# Side-chain swaps in a nanobody against a CdiA-CT RNase A domain

A phenylalanine, the only one at the site, lay on a strand of the target beneath the nanobody's CDR3, with charged helices and loops nearby. The target was a CdiA-CT RNase A domain-containing protein from Eubacteriales bacteria. Binding was never measured; every structure and outcome here was computed.

Target sequence: MDKNGGHIQQRHVGKSNEFLLNRAAKERLDATSFSNKRTATKAIQENIRKNADQISNWLNNPKANYPLTLETTHQYPIGYGVKTTSGVMRGKKLYPKASKNVTYDLTSSKVFIVKDPQMPNKYKIITAYPVID

Starting nanobody: QVQLQESGGGLVQPGGSLRLSCSASGSIYRILLMGWYRQALGKQRELVANIDSDGSTYYIDSVKGRFTISRDNAKNMVYLQMNSLKPEDTAVYFCNALASSRGRRNPVGLYWGQGTQVTVSS

This is the structural model for those sequences.
Amino acid sequence: MDKNGGHIQQRHVGKSNEFLLNRAAKERLDATSFSNKRTATKAIQENIRKNADQISNWLNNPKANYPLTLETTHQYPIGYGVKTTSGVMRGKKLYPKASKNVTYDLTSSKVFIVKDPQMPNKYKIITAYPVID
Amino acid sequence: QVQLQESGGGLVQPGGSLRLSCSASGSIYRILLMGWYRQALGKQRELVANIDSDGSTYYIDSVKGRFTISRDNAKNMVYLQMNSLKPEDTAVYFCNALASSRGRRNPVGLYWGQGTQVTVSS
């Protein structure tokens, strides 16, 4: 468990439908949660394993110092979330709208990592969450 | 969207100090990671330091003990205190952020500033 595991758990693990609906409405962004801690751990580990070549190439390239985004699709449900809707133009400004419905059985994840030579594996996870669509 | 603006660059003698600032503005929900990168003339951009939302820091070896990164979450600011400057520190310094933006489907994105010149010369 890396030291950002608690951060992911606080924001993206086991969150109530009400929490996600409020976040999506207030912040006007997709708000998602892994179903529970065990599923989050399994999904993140699988995402890392499936992207092992990409991570290795990034670690071995001294010029690739920016954070890396890792994506995968799992063969099992990993979470649920509230989709923000397409925006509505008001004058020149675009205003997205949050969905009132929770989407269940999400199967895709994103994991964001940065290089960290102090870690045994030379990177750390900054955040992770299930993806809608 | 998110915009980053650097300031505090300039000309300084070897052994001197500078403090760089980076202001993040726009439709920001959360800043997950902020960092400083530098690019010397004719060279590739390299990481200098970063700081995550919990305050954990990382520095490349050539600046450890001389540079200090810090952030003010209330003001969406990140700072780089650069002490004991050497000619090899001469570069354009870029602020970078991994941040969540309001009003977006894919909320997390990577953003760059325009850069500020730091010149260390006698």

Residues were numbered sequentially along each chain, not by an antibody convention.

## L110A

Scoring of L110A placed its predicted binding far below that of the current lead, the starting nanobody. Binder L110 in CDR3 had rested against P67 in a target loop, and the alanine variant could not be placed reliably. Shortening the side chain may have removed nonpolar support that this design needed.

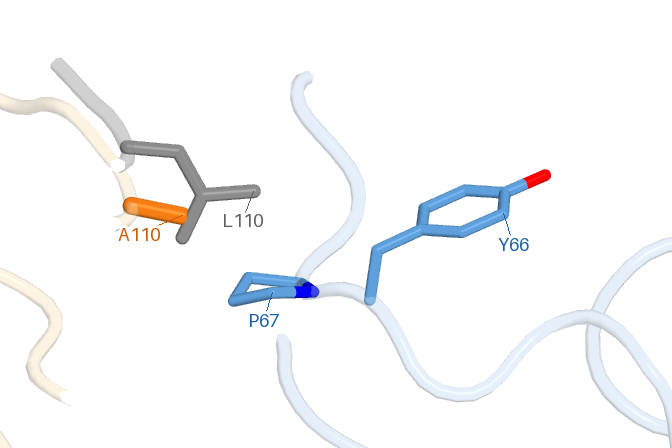
L110A beside target Y66 and P67, with the old side chain gray, the new one orange and target residues blue. These views use one predicted model apiece and draw its polar contacts as dashes; the discussion ignores those that don't recur across predictions.

## Y29F

Carrying Y29F, the binder was predicted to bind worse than the current lead. The CDR1 tyrosine had hydrogen-bonded to target R11 and lain against target E27 and L29. Phenylalanine yielded no dependable complex, but since it lacks only the hydroxyl, that polar group probably mattered.

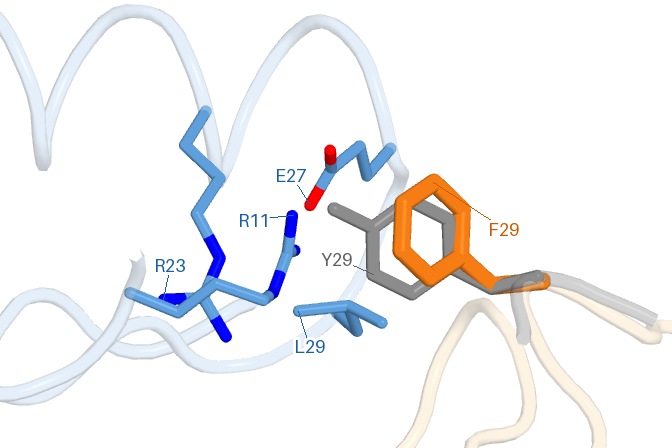
Y29F with target R11, R23, E27 and L29.

## S56D

Against the current lead, S56D left predicted binding about unchanged and was set aside. The CDR2 serine had only grazed target K3 and K124, whereas aspartate formed a salt bridge with K3. Binder R30 meanwhile lost its hydrogen bond to target H7, perhaps offsetting the gain.

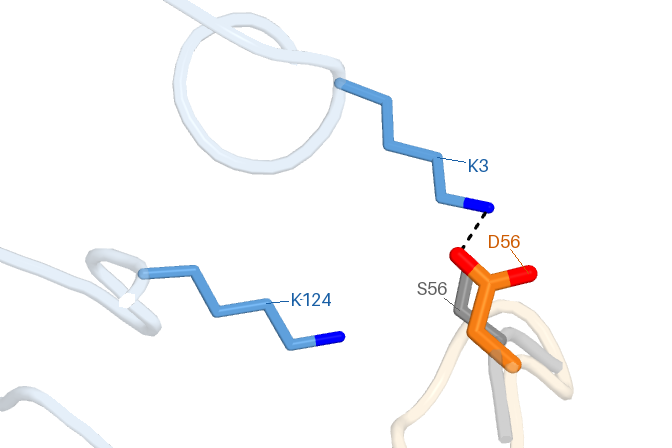
S56D with target K3 and K124.

## R105K

Following R105K, the modelled binder bound more weakly. This CDR3 arginine had formed salt bridges with target D30 and D133, hydrogen-bonded to the backbone of I132, and packed against D30, K83 and T84. Lysine kept the charge but gave no reliable pose, suggesting that arginine's broad guanidinium group was needed to reach several partners.

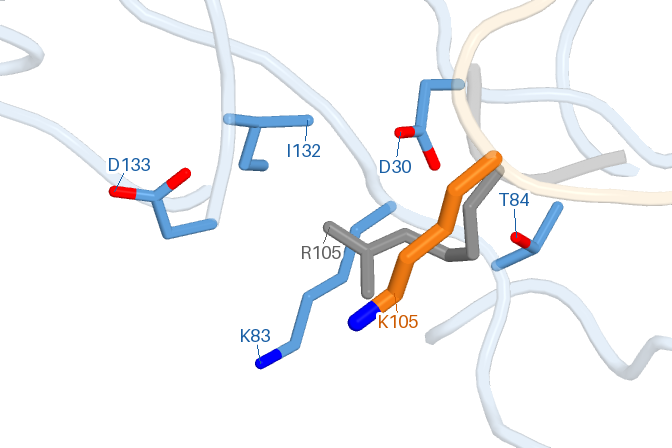
R105K with target D30, K83, T84, I132 and D133.

## R104T

Scoring of R104T put its expected binding below the current lead's. Binder R104 in CDR3 had paired with target R28 backbone to backbone, so its contacts did not explain the loss. The variant's position was uncertain; threonine, branched close to the main chain, may have disfavored the loop's shape.

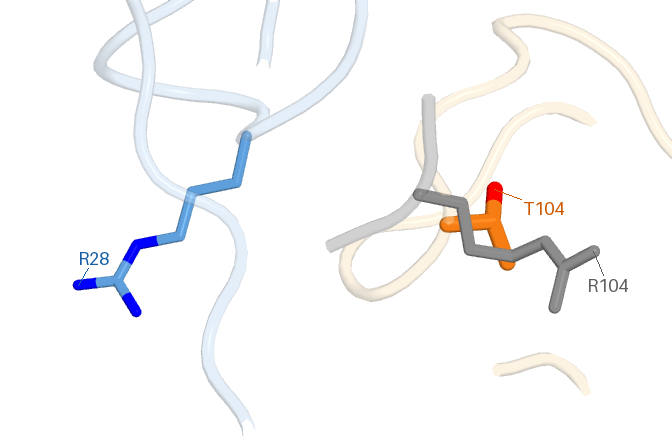
R104T beside target R28.

## Y29I

Carrying Y29I, the binder was expected to bind less well than the current lead. No trustworthy complex emerged. Like phenylalanine, isoleucine could not replace the tyrosine's hydrogen bond to target R11, again suggesting that nonpolar bulk was insufficient here.

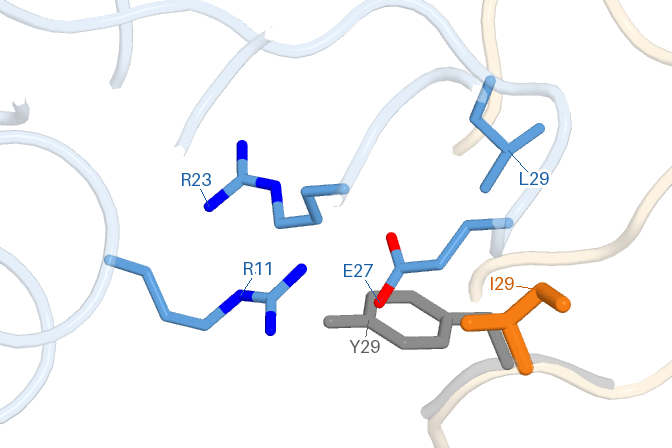
Y29I with target R11, R23, E27 and L29.

## Y29D

Against the current lead, Y29D was predicted to make a better binder, and it was carried forward. Aspartate gave up the hydrogen bond to target R11 but formed a salt bridge with R23 and stayed against target L29. Binder G103 also gained a backbone hydrogen bond with target E27. Pairing with arginine apparently outweighed the aspartate's nearness to the like-charged E27.

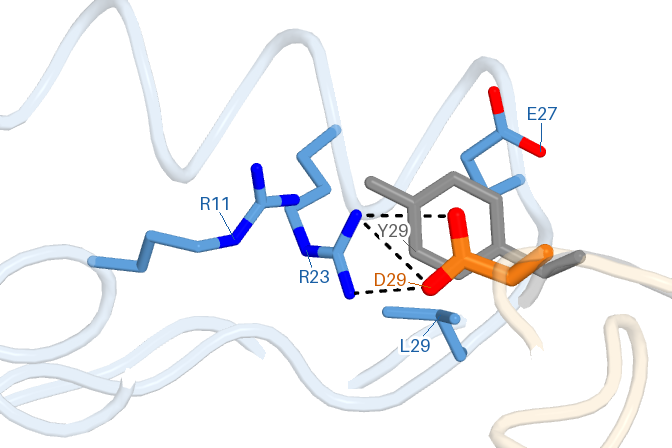
Y29D with target R11, R23, E27 and L29.

## L98I

Following L98I, predicted binding was much weaker. Binder L98 in CDR3 had packed against target P67, F112 and I126, and the variant found no convincing pose. Because the two side chains are isomers, this nonpolar patch seemed sensitive to where the chain branched.

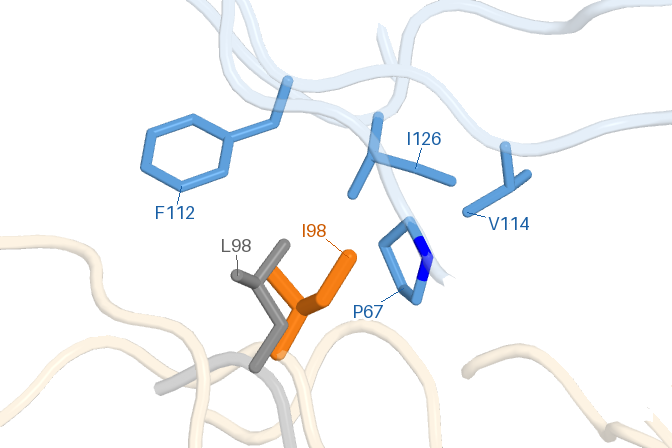
L98I with target P67, F112, V114 and I126.

## S56D+Y58T

Scoring of S56D+Y58T placed its predicted binding above the current lead's, and both CDR2 swaps were kept. Binder position 56 only brushed target K124, before and after. Y58 had packed against target P117, while the smaller threonine lightly touched D116, P117 and Q118. These slight contacts did not explain the gain. S56D had been neutral in an earlier design, but Y58T was never tested alone, so the credit belonged to the pair.

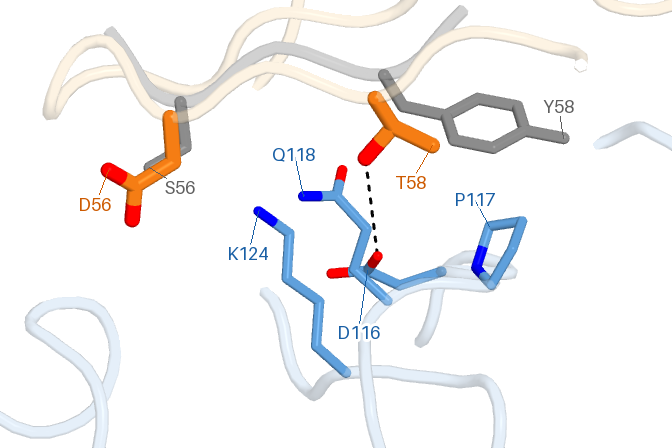
S56D+Y58T with target D116, P117, Q118 and K124.

## N50Q

Carrying N50Q, the binder was computed to bind much like the current lead, which was retained. The CDR2 asparagine had scarcely reached target V114; the longer glutamine hydrogen-bonded to the backbone of K115. Binder T57 and T58 gained contacts with the target's D116–Q118 loop, but binder L98 left target F112, and these changes may have cancelled.

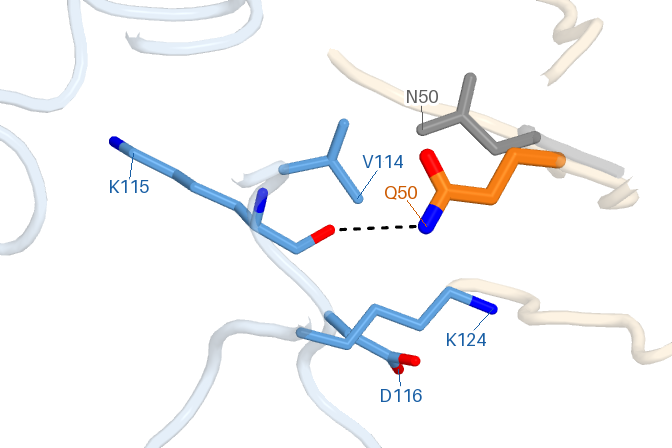
N50Q with target V114, K115, D116 and K124.

## L98H+R102I

Against the current lead, L98H+R102I was predicted to leave a far poorer binder. In CDR3, L98 had packed against target F112 and I126, and R102 had formed a salt bridge with target E27. The variant could not be positioned with confidence. Either a polar ring on the nonpolar patch or the lost positive charge could have been responsible.

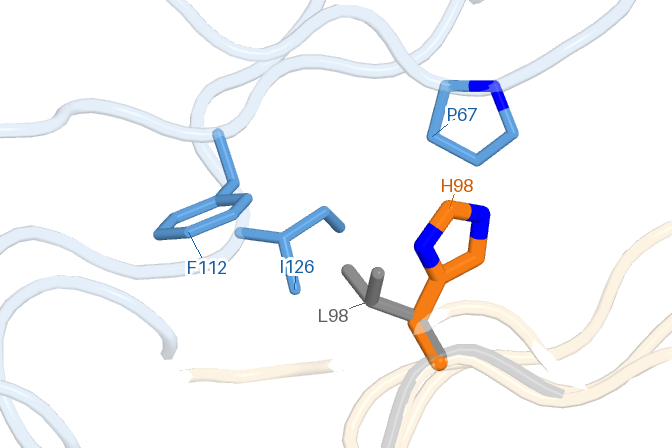
L98H with target P67, F112 and I126, the variant laid onto the earlier design's pose.

## L110A in the Y29D+S56D+Y58T design

Following L110A, this binder was predicted to bind more strongly, and it became the current lead. Leucine had contacted target Y66 and P67; alanine kept only P67. Binder L47, T57 and T58 gained contacts with target P117, Q118 and D116, respectively. Binder Y37 lost its hydrogen bond to the backbone of target N65, and binder L98 left target F112.

The same swap had been very damaging in the first trial. With the intervening swaps holding the nanobody, a smaller side chain may have let it settle toward the target's D116–Q118 loop.

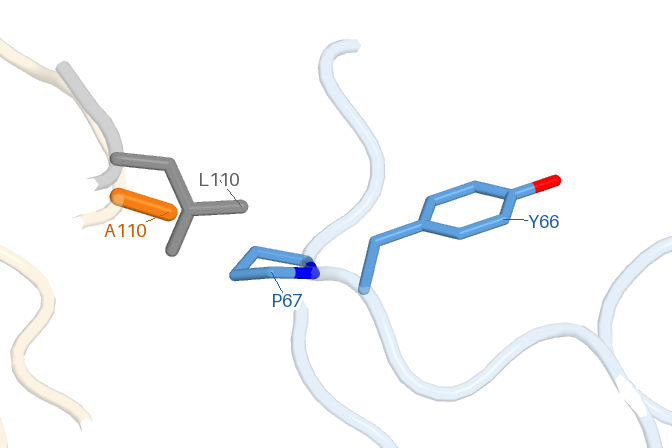
L110A with target Y66 and P67.

## R30Y+R105Y

Scoring of R30Y+R105Y put its predicted binding far beneath the current lead's. In CDR1, tyrosine still lay against target R11 but lost R30's hydrogen bonds to H7 and Q10. In CDR3, tyrosine touched only target T84, forfeiting R105's salt bridge to target D30 and its hydrogen bonds to the D30 and I132 backbones. These polar losses probably explained the decline, though neither swap was isolated.

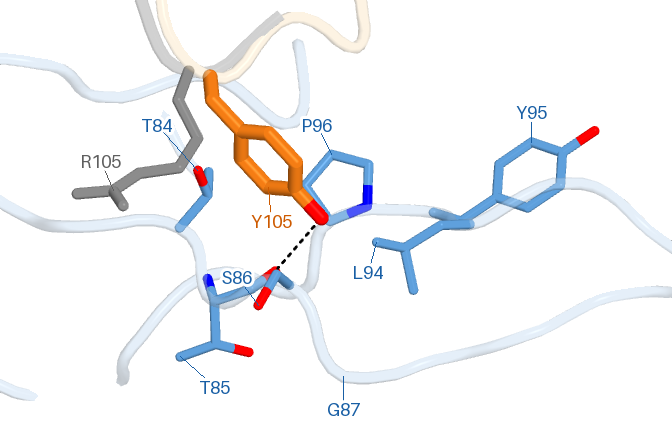
R105Y with target T84, T85, S86, G87, L94, Y95 and P96.

## D29E+L98I

Carrying D29E+L98I, the binder was expected to bind far worse than the current lead. Glutamate preserved the salt bridges that aspartate by then made with target R11 and R23, while pressing against the like-charged E27. Isoleucine still met target P67 and I126. Binder N106 gained a hydrogen bond to target K110, and binder R105 lost its backbone bond to target D30. Such modest changes hardly explained the drop. L98I was suspect from its earlier trial, but a contribution from D29E could not be excluded.

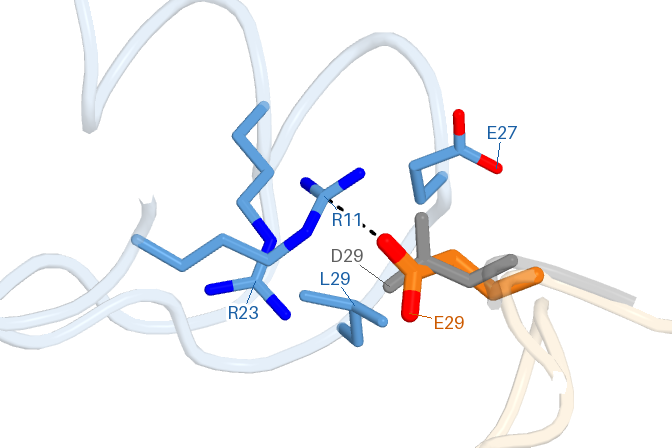
D29E with target R11, R23, E27 and L29.

## D54Q

Against the current lead, D54Q was predicted to give a much poorer binder. The CDR2 aspartate had been in marginal contact with target K3 and H7. Glutamine hydrogen-bonded to target R11, H12, R23 and T32, but the whole nanobody had adopted a different pose, so these bonds did not add to the existing interface. The acid may have helped orient CDR2 near target K3.

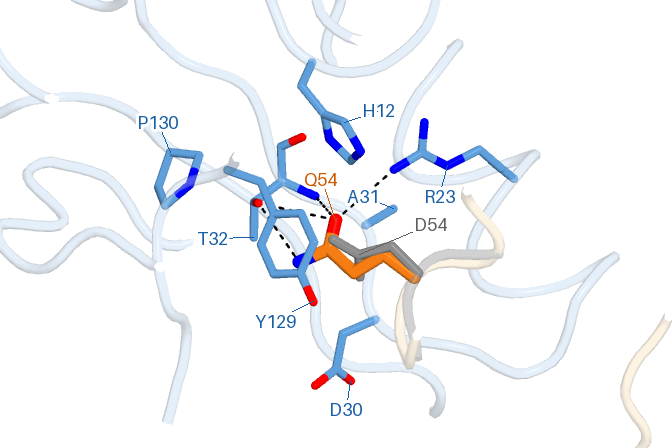
D54Q with target H12, R23, D30, A31, T32, Y129 and P130, the old binder laid onto the new pose.

## The design carrying Y29D+S56D+Y58T+L110A

The best design overall combined these swaps. It was predicted to bind far better than the starting nanobody, with moderate confidence in its modelled interface.

Final nanobody: QVQLQESGGGLVQPGGSLRLSCSASGSIDRILLMGWYRQALGKQRELVANIDSDGDTTYIDSVKGRFTISRDNAKNMVYLQMNSLKPEDTAVYFCNALASSRGRRNPVGAYWGQGTQVTVSS

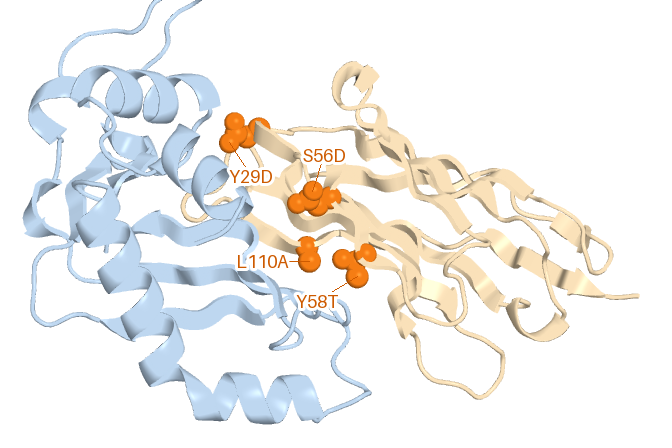
The final complex, with the target pale blue, the binder pale orange and side chains differing from the start as orange spheres.

## What the target wanted from a binder

The predictions favored aspartate at binder position 29, facing target R11 and R23, and leucine at 98, against target P67 and I126. They favored keeping binder R105 opposite target D30, along with R104 in the stretch of CDR3 that paired with the target's backbone. Binder R30 and R102 made polar contacts with target H7 and Q10 and with E27, respectively, although neither was swapped alone.

In CDR2, the models preferred aspartate at 54, and D56 together with a small, polar T58 beside the target's D116–Q118 loop. Alanine at binder position 110 helped only once Y29D+S56D+Y58T was present. The predictions argued against nonpolar residues at 29, β-branched replacements at 98 or 104, lysine at 105 and glutamine at 54.